# Fitting an antibody to a GINS subunit surface

A phenylalanine on a target helix, surrounded by heavy-chain loops, was the landmark of this site on a GINS subunit domain-containing protein from Candidatus Marsarchaeota. The binder was an antibody Fv. All structures and verdicts on binding came from computation, and none from measurement.

Target sequence: MTEKIKRFLLQILDDEKRVFEILEGGFRAVTPEAIEMWVKERVSLLPPSLKKLYFENEELAPLTKRVLMRYQGLIEYYLANPENTLRRLCEANPENAKLVLKEPYKGYILNELKSAYEYIKRFLGSES

Starting antibody: VH: EVTLKESGPALVKPTQTLTLTCTFSGFSLNTYREEVGWIRQPPGKALEWLANIRSNDKKFYNPSLKNRLTISKDTSKNQVVLTMTNMDPVDTATYYCARRNRALGDVWGQGTMVTVSS VL: DIQMTQSPSSLSASVGDRVTITCLASEDLRIEIAWYQQKPGKAPKLLIYALKDLFSGVPSRFSGSGSGTDYTLTISSLQPEDFATYYCQQDFGYPLTFGGGTKVEIK

Folding the sequences together gives this model.
Amino acid sequence: MTEKIKRFLLQILDDEKRVFEILEGGFRAVTPEAIEMWVKERVSLLPPSLKKLYFENEELAPLTKRVLMRYQGLIEYYLANPENTLRRLCEANPENAKLVLKEPYKGYILNELKSAYEYIKRFLGSES
Amino acid sequence: EVTLKESGPALVKPTQTLTLTCTFSGFSLNTYREEVGWIRQPPGKALEWLANIRSNDKKFYNPSLKNRLTISKDTSKNQVVLTMTNMDPVDTATYYCARRNRALGDVWGQGTMVTVSS
Amino acid sequence: DIQMTQSPSSLSASVGDRVTITCLASEDLRIEIAWYQQKPGKAPKLLIYALKDLFSGVPSRFSGSGSGTDYTLTISSLQPEDFATYYCQQDFGYPLTFGGGTKVEIK
């Protein structure tokens, strides 16, 4: 186990604002490709990567599960007010709002968030 | 080394209940990562998943067959048992058990052929 | 339930050929796909899990790729022992489901 992975997981749990910053970390580029890469890495692929970690590292498994539960709660919160959420995701680069608040990127981002929510829900339900 | 071996009758009459036992070694079904389950393959046809049982006794069944299947385990004997009721000639297949390790990948037994006929 | 559509159902190839086999899933598997090899009269053997992770002892000529609903198994240089039937399996959720298989035959 690496201390880097443990510190990453604890940061997600300790600060709700820091979770937004972690989710936005790669969203600073202004191109459509950067938006798509951010969604893929942070929304689409992070939950299955955490699930893989859950099974691979028994010591970190309880912490990893708590992080997944946190992500599920955050995505649920995001989907309750989607336009405000999309604006928050663009705070580091407001120019991205011109793309993100309009189709096709608005629909793409919201669909990936919904899909990630259902993924986490399915996993957590099977592990209860 | 992980090994699994299926045992049970080679011939079953229609309407009878099939009971198959999977005896395994090289692991114990005692961690959250591990399940043991059953897959069948009719001659010349594709694989069909039947059921899995997890170390915490959680059970999962193929929904098209769930009213015919029961899976159970005996951890002290390293065994998992599948029963399938109301057998029909279309259920003729090779039946495999397999260990699902959700971190390391799956290992299958050699399979046992079950023929359903009069 | 997640449907797995595997293509082609069969192919003929020579030793040394690059072979690709495709699976289409009815929903996004994220990375949760496995590939199996099965020879006649034998049990399936796991080749690849979690999209691209090689199972222990599997030669590096086997690789997995893909994303979303489209997935590919590649054999970079086909060997005599690789003539077999290959199955994809989604490992995303229950019920677990398999593709219909791809038989790789000697040309």
């Amino acid at each position: 186990m690496t201390e880097k992975i443990k510190r990453f997981l604890l940061q997600i749990l300790d600060d709700e604002k820091r979770v937004f910053e972690i989710l936005e970390g790669g969203f600073r580029a202004v191109t459509p490709e950067a938006i798509e890469m951010w969604v893929k890495e942070r929304v689409s692929l992070l939950p299955p990567s955490l699930k893989k970690l859950y099974f691979e590292n028994e010591e970190l498994a309880p912490l990893t599960k708590r992080v997944l539960m946190r992500y599920q709660g955050l995505i649920e919160y995001y989907l309750a007010n989607p336009e405000n959420t999309l604006r928050r995701l663009c705070e580091a680069n407001p120019e991205n709002a011109k793309l993100v608040l309009k189709e096709p990127y608005k629909g793409y981002i919201l669909n990936e968030l919904k899909s990630a929510y259902e993924y986490i829900k399915r996993f957590l339900g099977s592990e209860s | 080394e992980v090994t699994l071996k299926e045992s049970g009758p080679a011939l079953v009459k229609p309407t009878q209940t099939l009971t198959l036992t999977c005896t395994f070694s090289g692991f114990s079904l005692n961690t959250y990562r591990e399940e043991v389950g059953w897959i069948r393959q009719p001659p010349g046809k594709a694989l069909e998943w039947l059921a899995n049982i997890r170390s915490n006794d959680k059970k999962f069944y193929n929904p098209s067959l769930k009213n015919r299947l029961t899976i159970s385990k005996d951890t002290s004997k390293n065994q998992v048992v599948l029963t399938m009721t109301n057998m029909d000639p279309v259920d003729t297949a090779t039946y495999y058990c397999a260990r699902r390790n959700r971190a390391l990948g799956d290992v299958w037994g050699q399979g046992t052929m079950v023929t359903v006929s009069s | 339930d997640i449907q797995m559509t595997q293509s082609p159902s069969s192919l003929s190839a020579s030793v040394g050929d690059r072979v690709t086999i495709t699976c289409l899933a009815s929903e996004d598997l994220r990375i949760e796909i496995a590939w199996y090899q099965q020879k006649p009269g034998k049990a399936p053997k796991l080749l690849i899990y979690a999209l691209k992770d090689l199972f222990s002892g599997v030669p590096s000529r086997f690789s997995g790729s893909g994303s979303g609903t489209d997935y590919t198994l590649t054999i970079s240089s086909l060997q005599p022992e690789d003539f077999a039937t290959y199955y994809c399996q989604q490992d995303f959720g229950y019920p677990l489901t398999f593709g219909g298989g791809t038989k790789v035959e000697i040309k």

Antibody residues are marked HC (heavy chain) or LC (light chain) and numbered sequentially along each chain. Unmarked residues, such as that phenylalanine, F55, belong to the target. Each mutant was built from and compared with the working design, the best one up to that point.

## The HC CDR3 loop and the light-chain face

The first mutant, HC R102I, replaced a CDR3 arginine that lay against F55 and formed a salt bridge with E127. It was predicted to bind much more weakly, and the complex could not be modelled reliably. A short, branched, neutral isoleucine probably could not supply arginine's reach or charge.

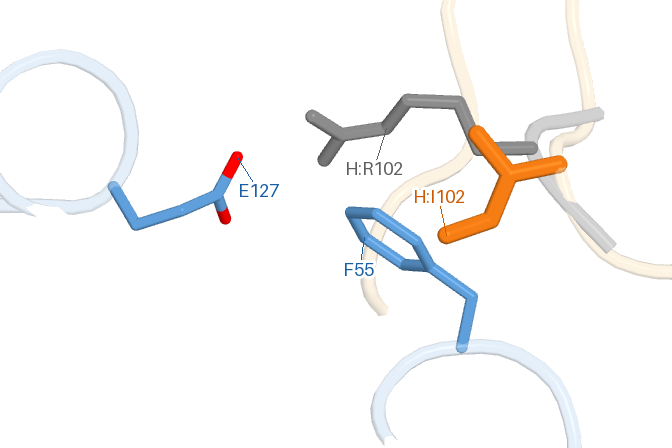
HC R102I is laid onto the earlier design's pose near F55 and E127, with the old side chain gray, the new one orange and target residues blue. In every panel, a dashed line is a polar contact in that particular model; the discussion ignores those that don't recur across predictions.

LC R30K changed a CDR1 arginine that hydrogen-bonded to S44 and S115, touched P48 and Y119, and paired with E112. Predicted affinity increased, and this became the working design. Lysine gave up S44 but kept the salt bridge, the S115 hydrogen bond and the contacts with P48 and Y119. Its smaller charged tip may have fitted more comfortably.

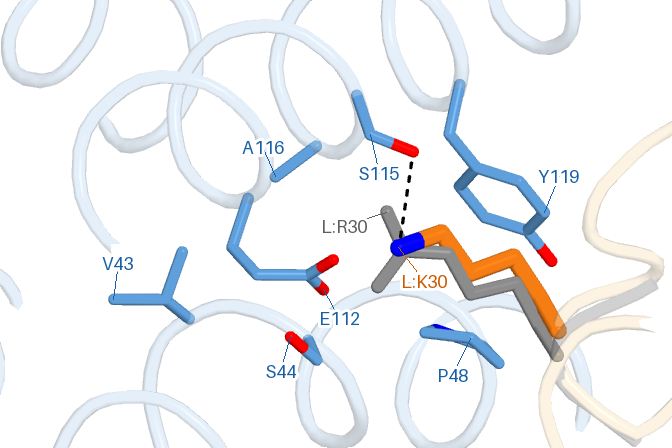
LC R30K is shown with S44, P48, E112, S115 and Y119.

In CDR3, LC F92S removed a ring that rested on Y119 and R122. Predicted affinity was essentially unchanged, and the change was not kept. Serine only grazed K51 and Y119, and LC K30 lost its salt bridge to E112. The lost contacts did not explain the neutral result, which suggested that the ring offered little net benefit.

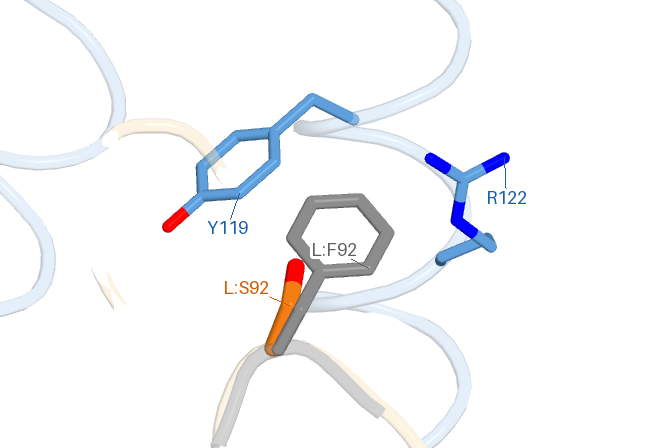
LC F92S is shown beside Y119 and R122.

The next mutant combined HC R102I with LC A50L. In the working design, the arginine touched only F55, while the CDR2 alanine just brushed K52. The pair was expected to reduce affinity sharply and gave no dependable binding arrangement. Since HC R102I had done the same alone, the leucine's effect could not be judged.

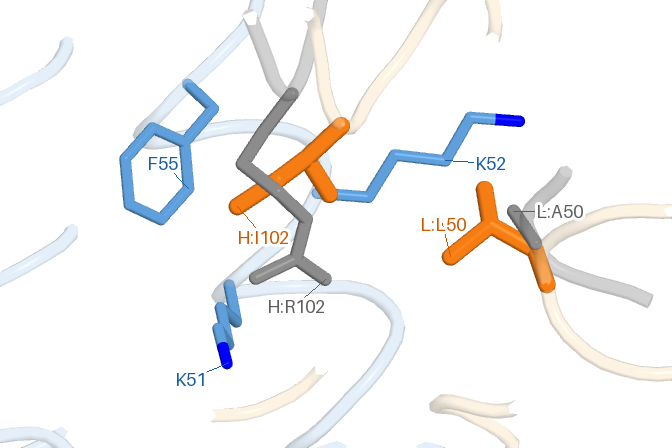
HC R102I and LC A50L are shown with K51, K52 and F55.

## The CDR1 loops of both chains

LC E32R reversed the charge of a glutamate that sat against K51 and Y119, making a salt bridge to the first and a hydrogen bond to the second. This mutant was expected to be a far weaker binder. Its placement was uncertain, but repulsion between arginine and K51 was a likely cause.

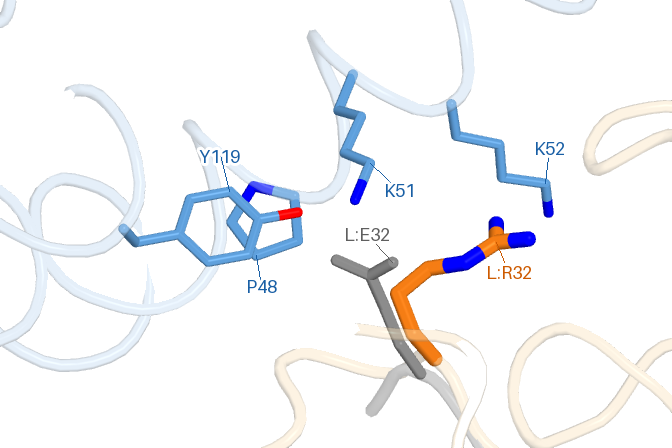
LC E32R is overlaid on the earlier design's pose beside P48, K51, K52 and Y119.

HC Y32F took the hydroxyl from a tyrosine that contacted Y54, F55 and E58 and hydrogen-bonded to the Y54 backbone. Predicted affinity decreased steeply, and no trustworthy model of the complex emerged. Because the ring remained, the result pointed to a role for the polar tip.

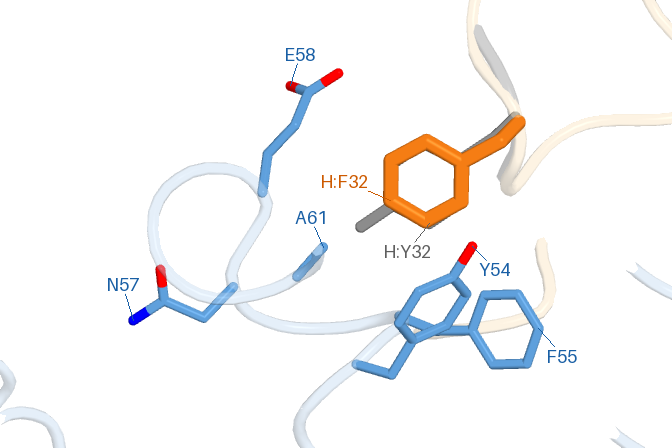
HC Y32F is shown with Y54, F55, E58 and A61.

LC K30E put an acid in place of the lysine that paired with E112, hydrogen-bonded to S115 and touched P48 and Y119. The change was predicted to impair binding severely, leaving the contacts unresolved. Arginine and lysine had both complemented E112, whereas glutamate would presumably repel it.

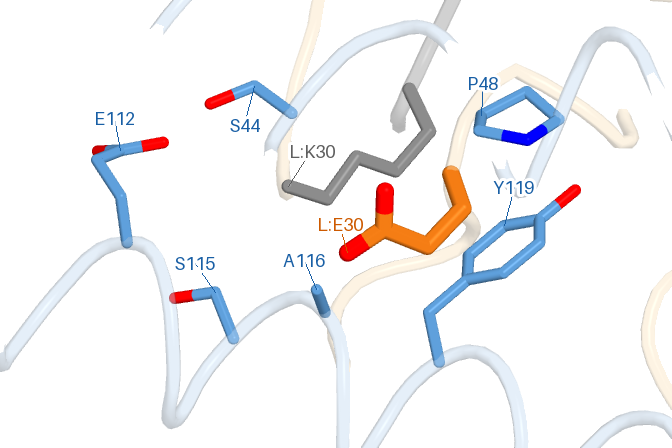
LC K30E is shown among P48, E112, S115 and Y119.

LC E32L exchanged the glutamate that engaged K51 and Y119 for a nonpolar residue of similar size. The mutant was predicted to bind far more weakly and could not be positioned with confidence. Taken with LC E32R, this suggested that avoiding a positive charge was not enough: the carboxylate's own interactions probably mattered.

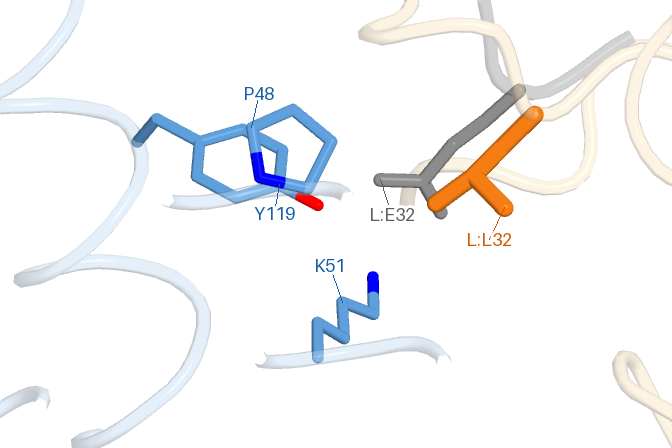
LC E32L is superimposed on the earlier design's pose near P48, K51 and Y119.

## The CDR3 loops near E56 and R122

HC L104F and LC G93D were made together on the working design, which still carried only LC R30K. Neither original residue had a consistent target contact. The pair was expected to enhance affinity, and both changes were carried forward. The phenylalanine settled against E56, and the aspartate formed a salt bridge with R122. Either new contact could have helped, but neither change was tested alone.

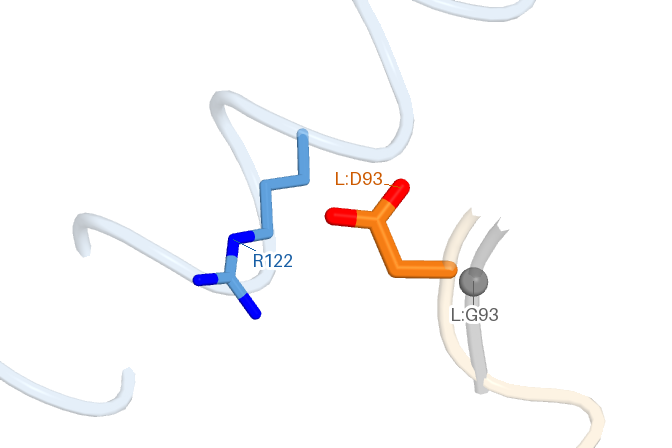
LC G93D is shown with R122.

LC F92L swapped the ring lying on Y119 and R122 for a smaller aliphatic side chain. This was predicted to improve binding and joined the working design. Leucine kept both contacts, and the neighbouring LC D93 now nestled against R122 as well as pairing with it. Leucine may have left room for that closer fit while preserving packing that serine had not supplied.

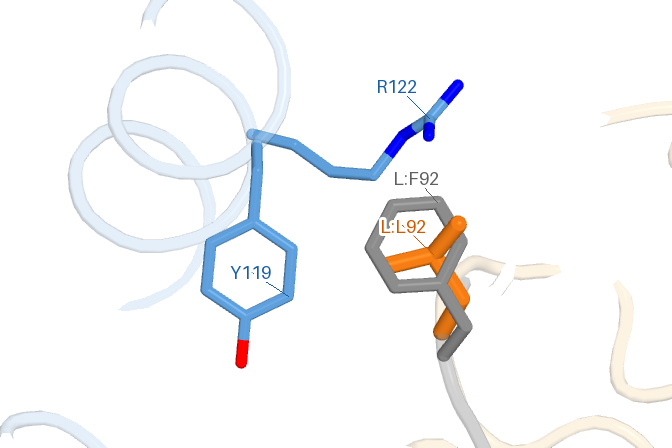
LC F92L is shown next to Y119 and R122.

## Around F55 and the target's C-terminal end

HC Y32K was paired with LC E27D. At this stage the tyrosine hydrogen-bonded to the backbones of Y54 and F55 and touched both residues, along with E58 and A61. The glutamate formed a salt bridge with R122. Predicted affinity decreased, so neither change was retained. Aspartate preserved the bridge, while lysine touched Y54 and F55 without the hydrogen bonds. Elsewhere, HC R33 gained packing against F55 and HC R54 lost a hydrogen bond to S126. Losing the tyrosine seemed the likelier cause, although the changes were not separated. The contacts did not explain why this mutant suffered less than HC Y32F.

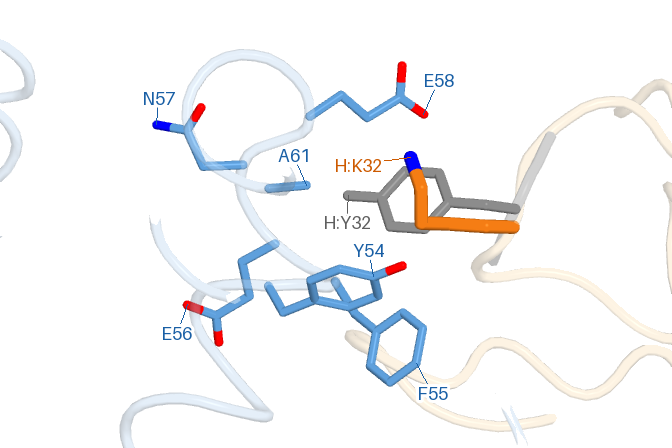
HC Y32K is shown with Y54, F55, E58 and A61.

LC Y94K replaced a CDR3 tyrosine that made only glancing contact with S126. The mutant was expected to be a weaker binder and was set aside. Lysine found no lasting partner, and HC Y32 lost its hydrogen bond to the F55 backbone. LC Y94 may have supported the surrounding loops, since its direct contact explained little.

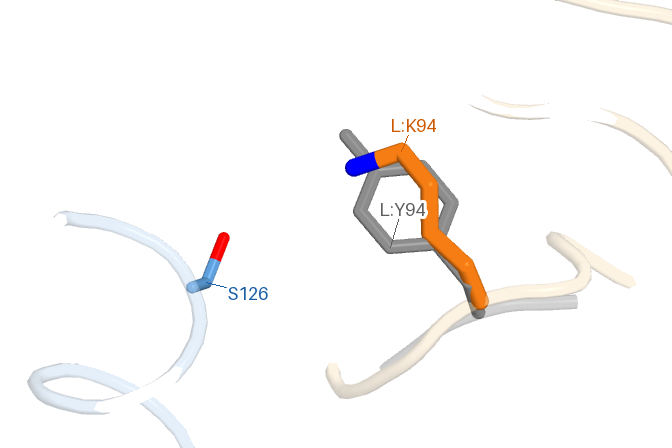
LC Y94K is shown near S126.

HC A103Q lengthened a CDR3 side chain tucked against F55 and E56. It was expected to reduce affinity and was not adopted. Glutamine kept both contacts and added a hydrogen bond to the E56 backbone, and HC R33 gained packing against F55. However, HC F104 no longer reached E56, and hydrogen bonds from HC Y32 to F55 and from HC R54 to S126 disappeared. The extra bulk probably disturbed more than the new bond repaid.

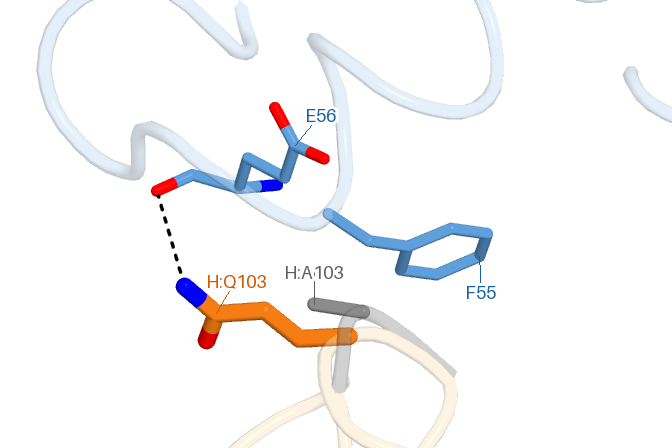
HC A103Q is shown beside F55 and E56.

HC R102G removed the side chain that lay on F55 and, in this working design, paired with E127. Predicted affinity decreased greatly. Glycine scarcely reached F55, HC A103 lost contact with F55 and E56, and HC R54 lost a hydrogen bond to S126, although HC R33 gained packing against F55. Alongside the isoleucine mutants, this suggested that the long arginine helped seat the loop on F55, beyond providing a salt bridge.

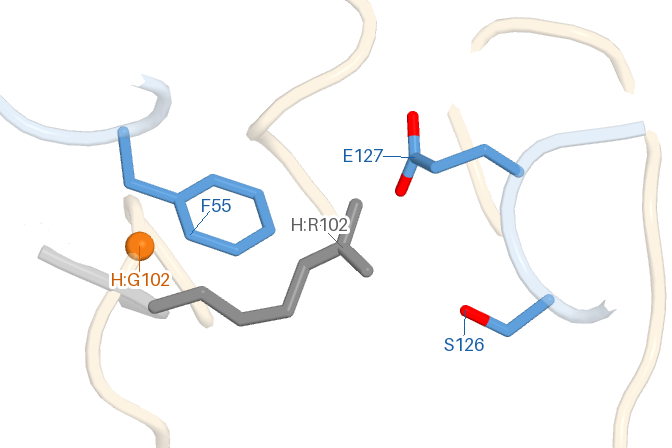
HC R102G is shown with F55, S126 and E127.

## The interface as a whole

The best design carried HC L104F, LC R30K, LC F92L and LC G93D. It was predicted to bind much more tightly than the start, and its interface was modelled with confidence.

Final antibody: VH: EVTLKESGPALVKPTQTLTLTCTFSGFSLNTYREEVGWIRQPPGKALEWLANIRSNDKKFYNPSLKNRLTISKDTSKNQVVLTMTNMDPVDTATYYCARRNRAFGDVWGQGTMVTVSS VL: DIQMTQSPSSLSASVGDRVTITCLASEDLKIEIAWYQQKPGKAPKLLIYALKDLFSGVPSRFSGSGSGTDYTLTISSLQPEDFATYYCQQDLDYPLTFGGGTKVEIK

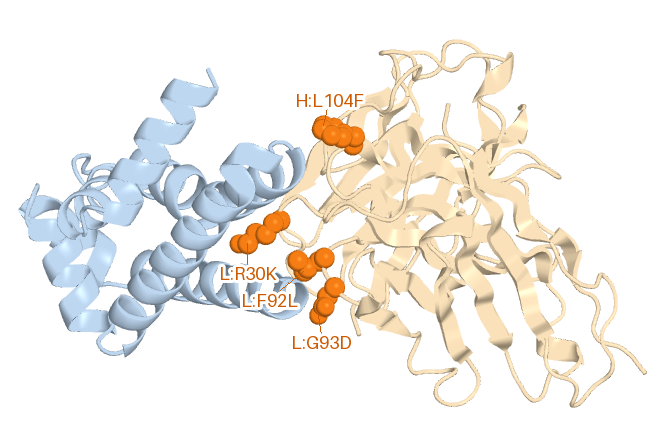
The whole final complex is shown with the target pale blue, the antibody pale orange and the side chains that differ from the start as orange spheres.

Around F55, the predictions favored a tyrosine at HC 32 to hydrogen-bond with the target backbone, a long arginine at HC 102 and a small alanine at HC 103. HC R33, HC R54 and HC K58 added polar contacts with E58 and the target's C-terminal end, but were never varied.

Around Y119, they favored complementary charges: lysine at LC 30 facing E112, and glutamate at LC 32 facing K51. A medium-sized hydrophobic leucine suited LC 92. Aspartate at LC 93 near R122 and phenylalanine at HC 104 near E56 were favored as a pair.

The predictions argued against reversing the charge at LC 30 or LC 32, making LC 32 nonpolar, removing the HC Y32 hydroxyl, shortening HC R102, enlarging HC A103 to glutamine, or replacing LC Y94 with lysine.